Mutating a nanobody against a Burkholderiaceae helix-turn-helix protein

Target, a helix-turn-helix domain-containing protein from Burkholderiaceae: MVQEKPFAYVLRRLRETKGRWPDASAGSGVPVSTVRKIAQGQIANPRNDTVEALADYFHRLDEFTASNGRREEQVAA

Starting binder, a nanobody: EVQLVESGGGVVQPGGSLRLSCVASRILFSGYYMAWYRQTPGNQRDWLATISSGRPPNYADSVKGRFTVSRDNAKNTVYLQMNSLRPEDTALYYCRDLLDFYWGQGTLVTVSS

Structure prediction before any mutation:
């Protein structure tokens, strides 16, 4: 089974959570302008530390959502 | 379901200090990424500081050196120590669990002579 690469994971999760990009920025330490550019395809090769920080944020968000089961379907814009 | 309660706001003179508290419900508190924001009328909420497990706190440039975020995990509480307060720090202050959907009511800080 091929694992999703970290950048692909970050990109997918950012697209799924439009409206919460400020939270991803605040949690990862990545400026919101950089988060927006990544999500919009304006940065083809983000730095590894940027990708890792965002991936860590989304990993914890996924764990939180799994623990709460019934809130996974909704991300407000 | 509000799970976070901010407190400690009040009226203070310029140059003064305040300590804000954010207390979370024990059962639903994720605690991994906690942040402070503030909002003035007619403006978006501004990020101020983030504290997380295992990483140093981060601060917005406008408050760096004056504000310190800290936490007490045993009490499910995050603090914001605000020193050298200025009139432009007047705002409604919120804490937020960055893994959750909700905002609290906030606590009002007024800095005026």
């Amino acid at each position: 089974m091929v694992q999703e690469k970290p950048f692909a994971y970050v990109l997918r999760r950012l697209r799924e959570t439009k409206g919460r990009w400020p939270d991803a920025s605040a949690g990862s330490g990545v400026p919101v302008s950089t988060v927006r550019k990544i999500a919009q395809g304006q940065i083809a090769n983000p730095r590894n530390d940027t990708v890792e920080a965002l991936a860590d944020y989304f990993h914890r968000l996924d764990e939180f959502t799994a623990s709460n089961g019934r809130r996974e379907e909704q991300v407000a814009a | 379901e509000v799970q976070l309660v901010e407190s400690g706001g009040g009226v203070v003179q310029p140059g003064g200090s305040l300590r804000l508290s954010c207390v979370a419900s024990r059962i639903l508190f994720s605690g991994y990424y906690m942040a402070w924001y503030r909002q003035t009328p007619g403006n978006q909420r501004d990020w101020l500081a983030t504290i997380s497990s295992g990483r140093p706190p981060n601060y917005a440039d406008s408050v760096k050196g004056r504000f310190t975020v800290s936490r007490d995990n045993a009490k499910n509480t995050v603090y914001l120590q605000m020193n050298s307060l200025r009139p432009e720090d007047t705002a409604l202050y919120y804490c937020r669990d960055l893994l959750d959907f909700y905002w609290g009511q906030g606590t009002l800080v007024t800095v005026s002579s």

The site is mostly helical. One side consists of target D23, A26, G27 and S28, flanked by the loop residues R20 and G29. The other runs from target D49 to F64 and mixes charged side chains, such as D56 and R60, with the largely nonpolar Y57, L61 and F64.

All structures and outcomes here are computed predictions, and none is confirmed by experiment. Numbering is sequential along each chain and follows no antibody scheme. In the steps, residues belong to the binder unless marked as the target's, and CDR1, CDR2 and CDR3 are its three variable loops.

1. What does Y33I+F101L do to the starting design? Y33 in CDR1 lies against target G27, Y57 and R60, and F101 in CDR3 against target R20 and R71. Predicted affinity increases, and both mutations carry forward. I33 keeps the tyrosine's partners, while L101 keeps only target R20. F29 now meets target E63 and F64, and the G31 backbone hydrogen-bonds to target R60, although S30, Y32 and T50 lose packing. The smaller side chains may let CDR1 settle differently, but neither can be credited alone.

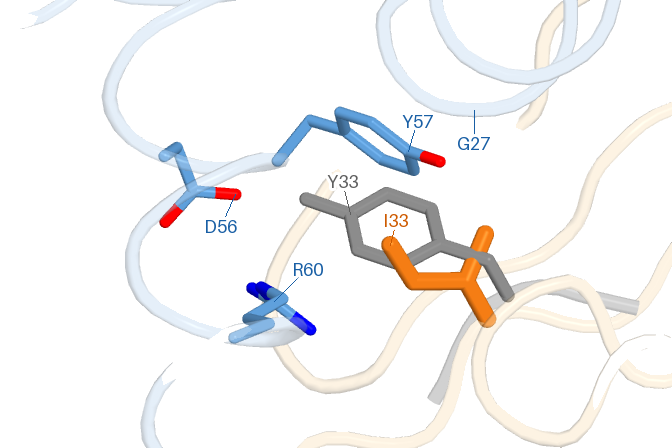
Y33I beside target G27, Y57 and R60, with the old side chain gray, the new one orange and target residues blue. Dashes in these pictures mark polar contacts in a single prediction; the discussion ignores those that don't recur across predictions.

2. How does I33V+L101F compare with the best design so far? I33 touches target G27, Y57 and R60, and L101 touches target R20. The calculation strongly disfavors the pair and finds no reliable binding arrangement. Valine is one carbon smaller and may fill the space poorly, though the restored ring at 101 could also contribute.

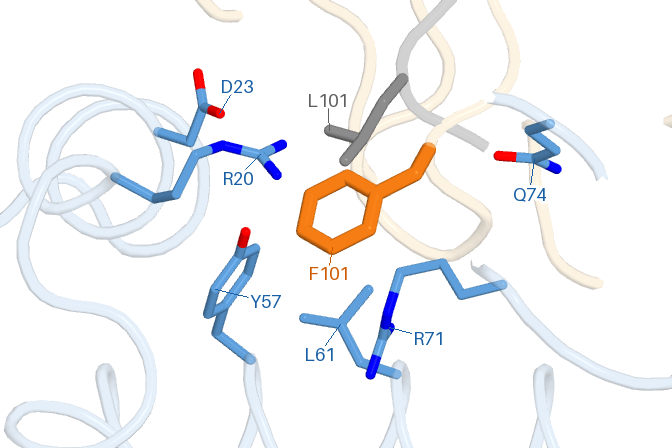
L101F near target R20, D23 and R71.

3. What follows from Y32D+S52Q? Y32 only grazes target R60, and S52 in CDR2 brushes target G27 and R60. This variant is expected to be a much weaker binder, and its placement is uncertain. Such light contacts do not explain so large an effect.

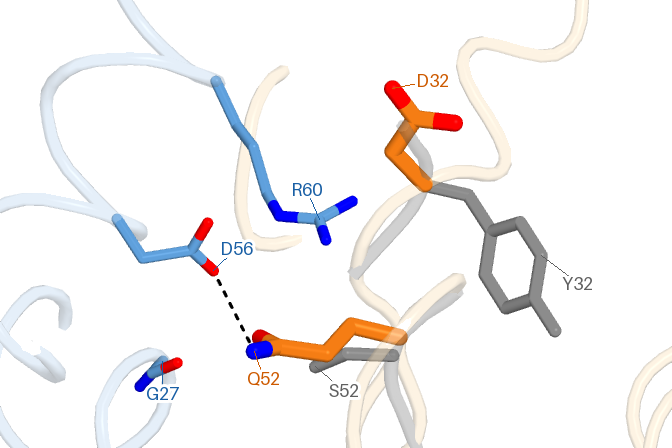
Y32D+S52Q with target G27, D56 and R60.

4. How does F29L+T50V+D100S fare? F29 rests on target E63 and F64, T50 hydrogen-bonds to the backbone of target A26, and D100 lies against target F64. Predicted affinity decreases sharply, and no dependable complex emerges. Valine resembles threonine in shape but lacks its hydroxyl, so a lost hydrogen bond is one plausible cause among the three changes.

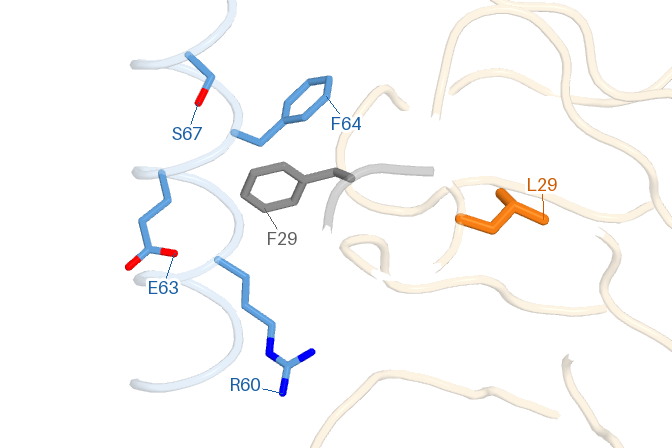
F29L near target E63 and F64.

5. Which way does S52N+R55Y+L98T move the prediction? S52 skims target G27 and R60, and L98 sits against target A26. R55 in CDR2 forms a salt bridge with target D56 and hydrogen-bonds to the backbone of target G27, while lying near the like charge of target R60. The combination is heavily disfavored by the calculation, which cannot place it securely. Tyrosine cannot supply the salt bridge and threonine offers less nonpolar surface than leucine, so either may be responsible.

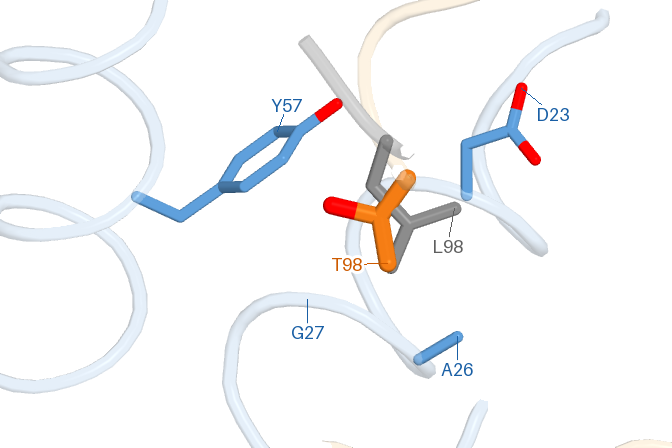
L98T among target D23, A26, G27 and Y57.

6. What happens with F29M+S53W? F29 contacts target E63 and F64, and the S53 backbone hydrogen-bonds to target R60. A far weaker binder is expected, with no trustworthy geometry. The bulky tryptophan might crowd CDR2 beside target R60, but its effect cannot be separated from that of the methionine.

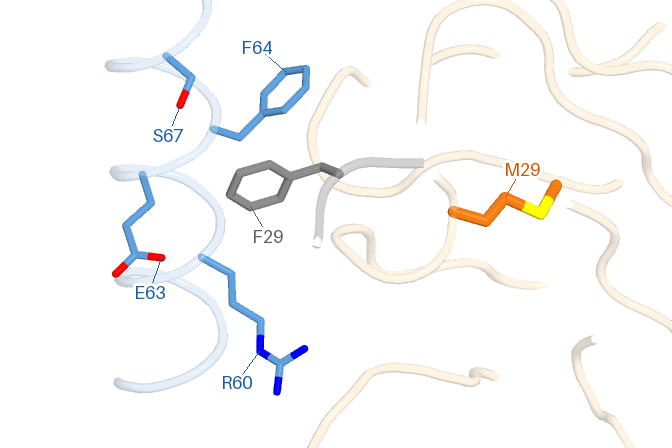
F29M beside target R60, E63 and F64.

7. What is the effect of R55Q+L99R? R55 pairs with target D56, while L99 in CDR3 nestles against target R60, L61 and F64. Predicted affinity decreases greatly, and the binding mode is unresolved. Both mutations are plausible causes: glutamine gives up a complementary charge, and arginine brings a positive one to a largely hydrophobic patch next to target R60.

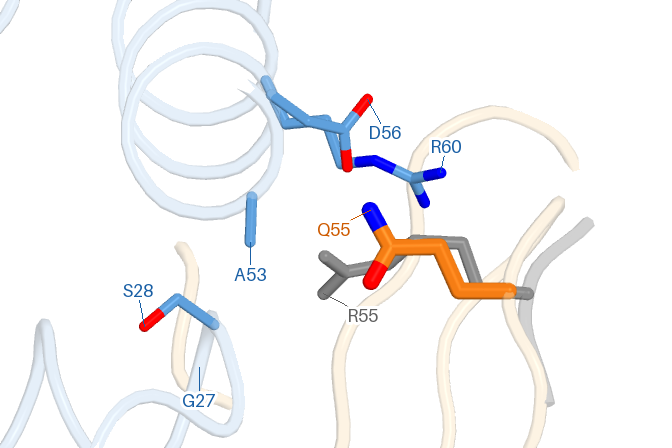
R55Q with target G27, D56 and R60.

8. Where does F29Y+S53W+R96H leave the design? F29 leans on target E63 and F64, the S53 backbone bonds to target R60, and R96 in CDR3 makes a salt bridge with target D23. The calculation strongly disfavors this set and yields no clear arrangement. Histidine is mostly uncharged at neutral pH and probably loses the bridge, though tryptophan at 53 is again a suspect.

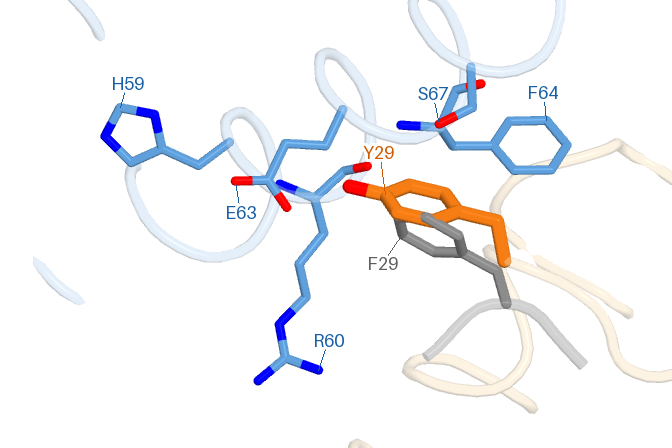
F29Y near target R60, E63 and F64.

9. How does the calculation treat R26G+G31D+R55S? Binder R26 has no consistent partner, the G31 backbone bonds to target R60, and R55 engages target G27 and D56. The variant is expected to bind far more weakly, and its contacts cannot be assigned. Serine lacks arginine's reach and charge, and replacing G31 may restrict the backbone shape that meets target R60.

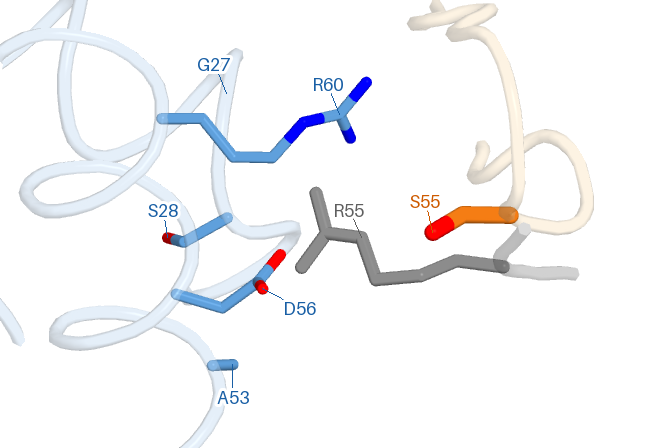
R55S beside target G27, A53 and D56.

10. What comes of I33K+L101V? I33 lies on target G27, Y57 and R60, and L101 on target R20. There is a large decrease in predicted affinity, without a credible docked structure. Lysine would put a positive charge close to target R60, and the shorter valine may fall short of target R20.

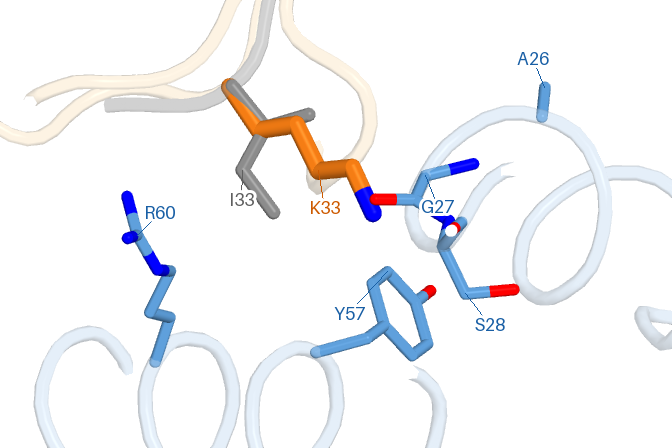
I33K among target G27, Y57 and R60.

11. Does I33Y+S52F+L101F help or hurt? I33 packs against target G27, Y57 and R60, S52 lightly meets target G27 and R60, and L101 contacts target R20. The calculation disfavors it by a wide margin and leaves its position in doubt. Two of the mutations undo step 1, which probably costs that gain, and a rigid nonpolar ring at 52 may fit poorly beside the target backbone.

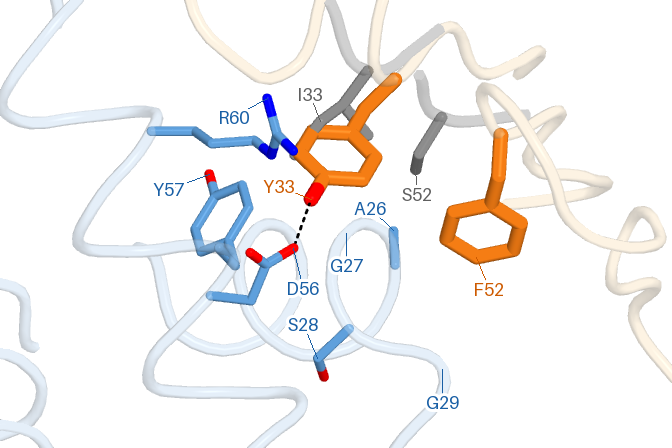
I33Y+S52F with target G27, S28, Y57 and R60.

12. What does F29S+S52R+D100G bring? F29 covers target E63 and F64, S52 just reaches target G27 and R60, and D100 touches target F64. This variant is expected to be a stronger binder and becomes the best design so far. R52 hydrogen-bonds to the backbone of target G27 and S28 and packs against the latter, whereas S29 has no steady contact and G100 only grazes target F64. Arginine's long reach and hydrogen-bond donors plausibly outweigh the lost packing, although it is not tested alone.

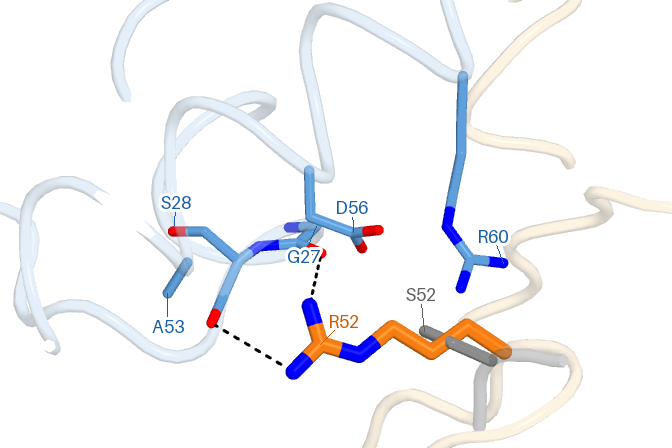
S52R near target G27, S28, D56 and R60.

13. How does the design respond to S53I+R96K? S53 hydrogen-bonds to target R60 through both backbone and side chain, and R96 pairs with target D23. The pair is favored by the calculation, and both mutations are kept. I53 retains the backbone bond and K96 the salt bridge. R55 gains contact with target A53, while Y32 loses a backbone bond to target R60 and R52 stops packing on target S28. This mixed exchange does not clearly explain the gain.

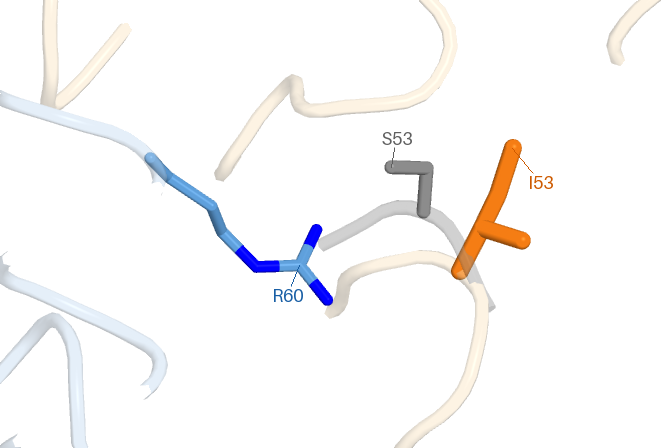
S53I beside target R60.

14. What results from G31T+I33F? The G31 backbone bonds to target R60, and I33 fits against target G27, Y57 and R60. Predicted affinity decreases steeply. F33 keeps the same partners, but T31 has no stable contact, and both R52 packing and the I53 backbone bond at target R60 disappear. A new L98 backbone bond to target Y57 and L101 contact with target D23 do not compensate. The added bulk in CDR1 seems to loosen the hold on target R60.

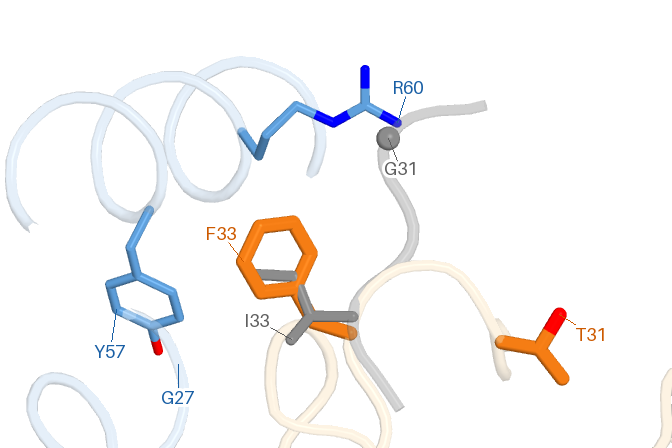
G31T+I33F with target G27, Y57 and R60.

15. What about G31S+G100A? G31 offers its backbone to target R60, and G100 makes only glancing contact with target F64. A much weaker binder is predicted. The nanobody shifts, with A100 packing on target F64 and L101 on target E72. S31 loses the backbone bond, I33 leaves target G27 and R60, and R52 also leaves target R60. Together with steps 9 and 14, this suggests that position 31 needs glycine's small size or flexibility, though each variant carries other mutations.

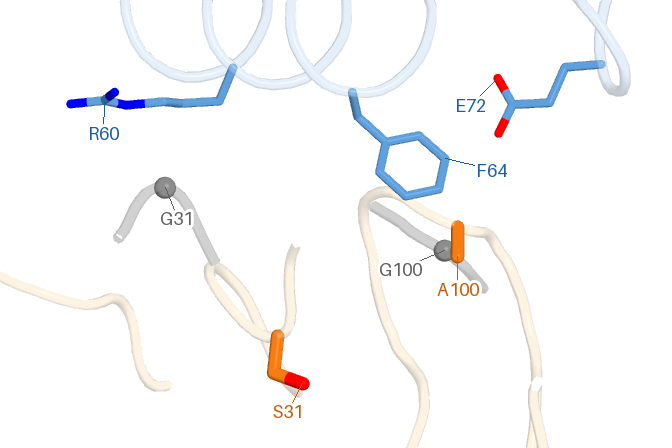
G31S+G100A with target R60, F64 and E72.

16. How does R55K+G100K turn out? R55 now lies along target A53 and D56, and G100 brushes target F64. The calculation strongly disfavors the change. K100 gains packing on target F64, but K55 scarcely reaches target D56 and R60, and G31 loses its bond to target R60. Positive charge alone may be insufficient at 55, or the lysine at 100 may disturb the fit.

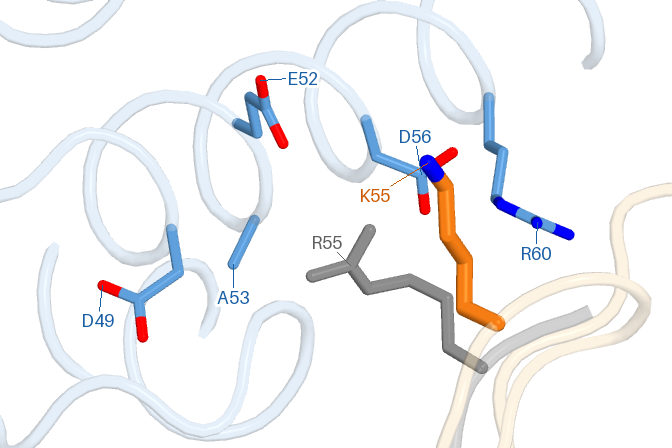
R55K near target A53, D56 and R60.

17. What is predicted for I33S+K96H? I33 contacts target G27, Y57 and R60, and K96 forms the salt bridge to target D23. Predicted affinity decreases by a large amount, and no convincing complex is found. A small polar serine probably surrenders hydrophobic packing, while histidine is unlikely to sustain the charge pair.

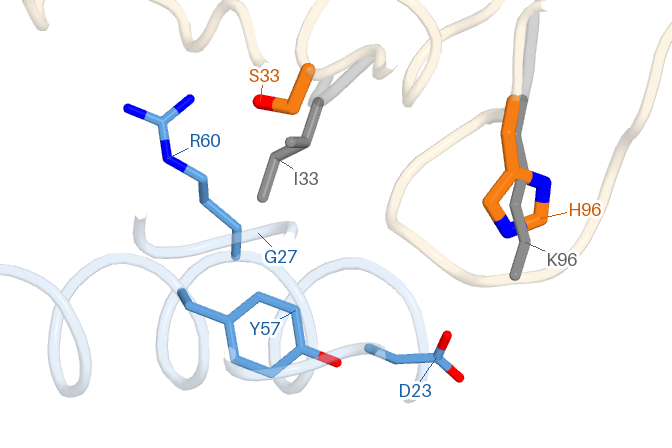
I33S+K96H with target D23, G27, Y57 and R60.

18. What does L98F+L99I do? L98 rests on target A26, and L99 on target R60, L61 and F64. The variant is expected to be a far weaker binder, and its orientation is unsettled. Both replacements remain hydrophobic, so shape is the likely issue: phenylalanine is larger than leucine, and isoleucine branches closer to the backbone.

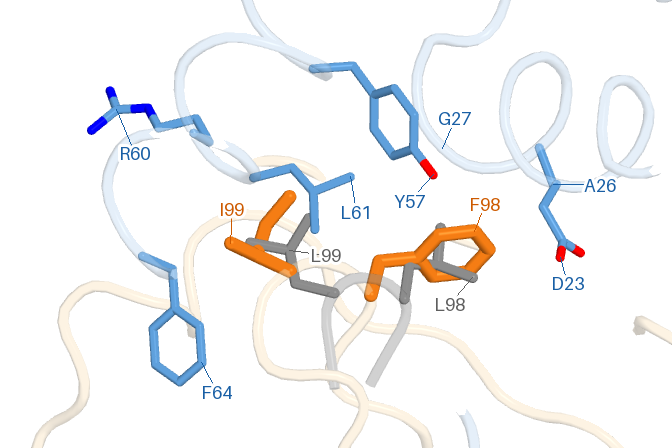
L98F+L99I with target A26, R60, L61 and F64.

The best design overall comes from step 13. It carries F29S+Y33I+S52R+S53I+R96K+D100G+F101L, is strongly favored over the start by the calculation, and has a confidently predicted interface.

Its sequence is: EVQLVESGGGVVQPGGSLRLSCVASRILSSGYIMAWYRQTPGNQRDWLATIRIGRPPNYADSVKGRFTVSRDNAKNTVYLQMNSLRPEDTALYYCKDLLGLYWGQGTLVTVSS

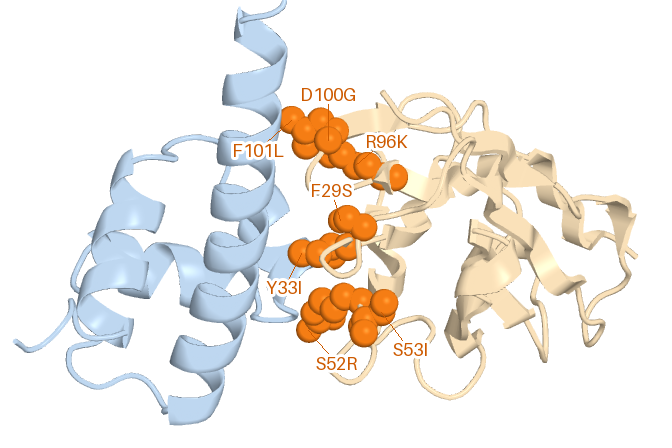
The final complex, with the target pale blue, the binder pale orange and side chains that differ from the start as orange spheres.

The predictions favor a binder that surrounds target R60, with backbone hydrogen bonds from G31 and I53 and packing from I33, R52 and L99. Medium-sized aliphatic side chains suit the packing sites: I33 on target G27 and Y57, L98 on target A26, L99 on target L61 and F64, and L101 on target R20. Framework W47 adds contact with target A26, and N58 with target G29.

For polar contacts, they favor lysine or arginine at 96 opposite target D23, arginine at 55 beside target D56, and hydrogen-bond donors for the target backbone, namely threonine at 50 for target A26 and arginine at 52 for target G27.

They argue against replacing G31 or R55, and against shortened, polar or aromatic side chains at 33, tryptophan at 53, histidine at 96, and changes of shape or polarity at 98 and 99. Because every step combines mutations, these single-position preferences remain inferences. Above all, the predictions favor keeping the contacts around target R60 over gaining extra packing on target F64.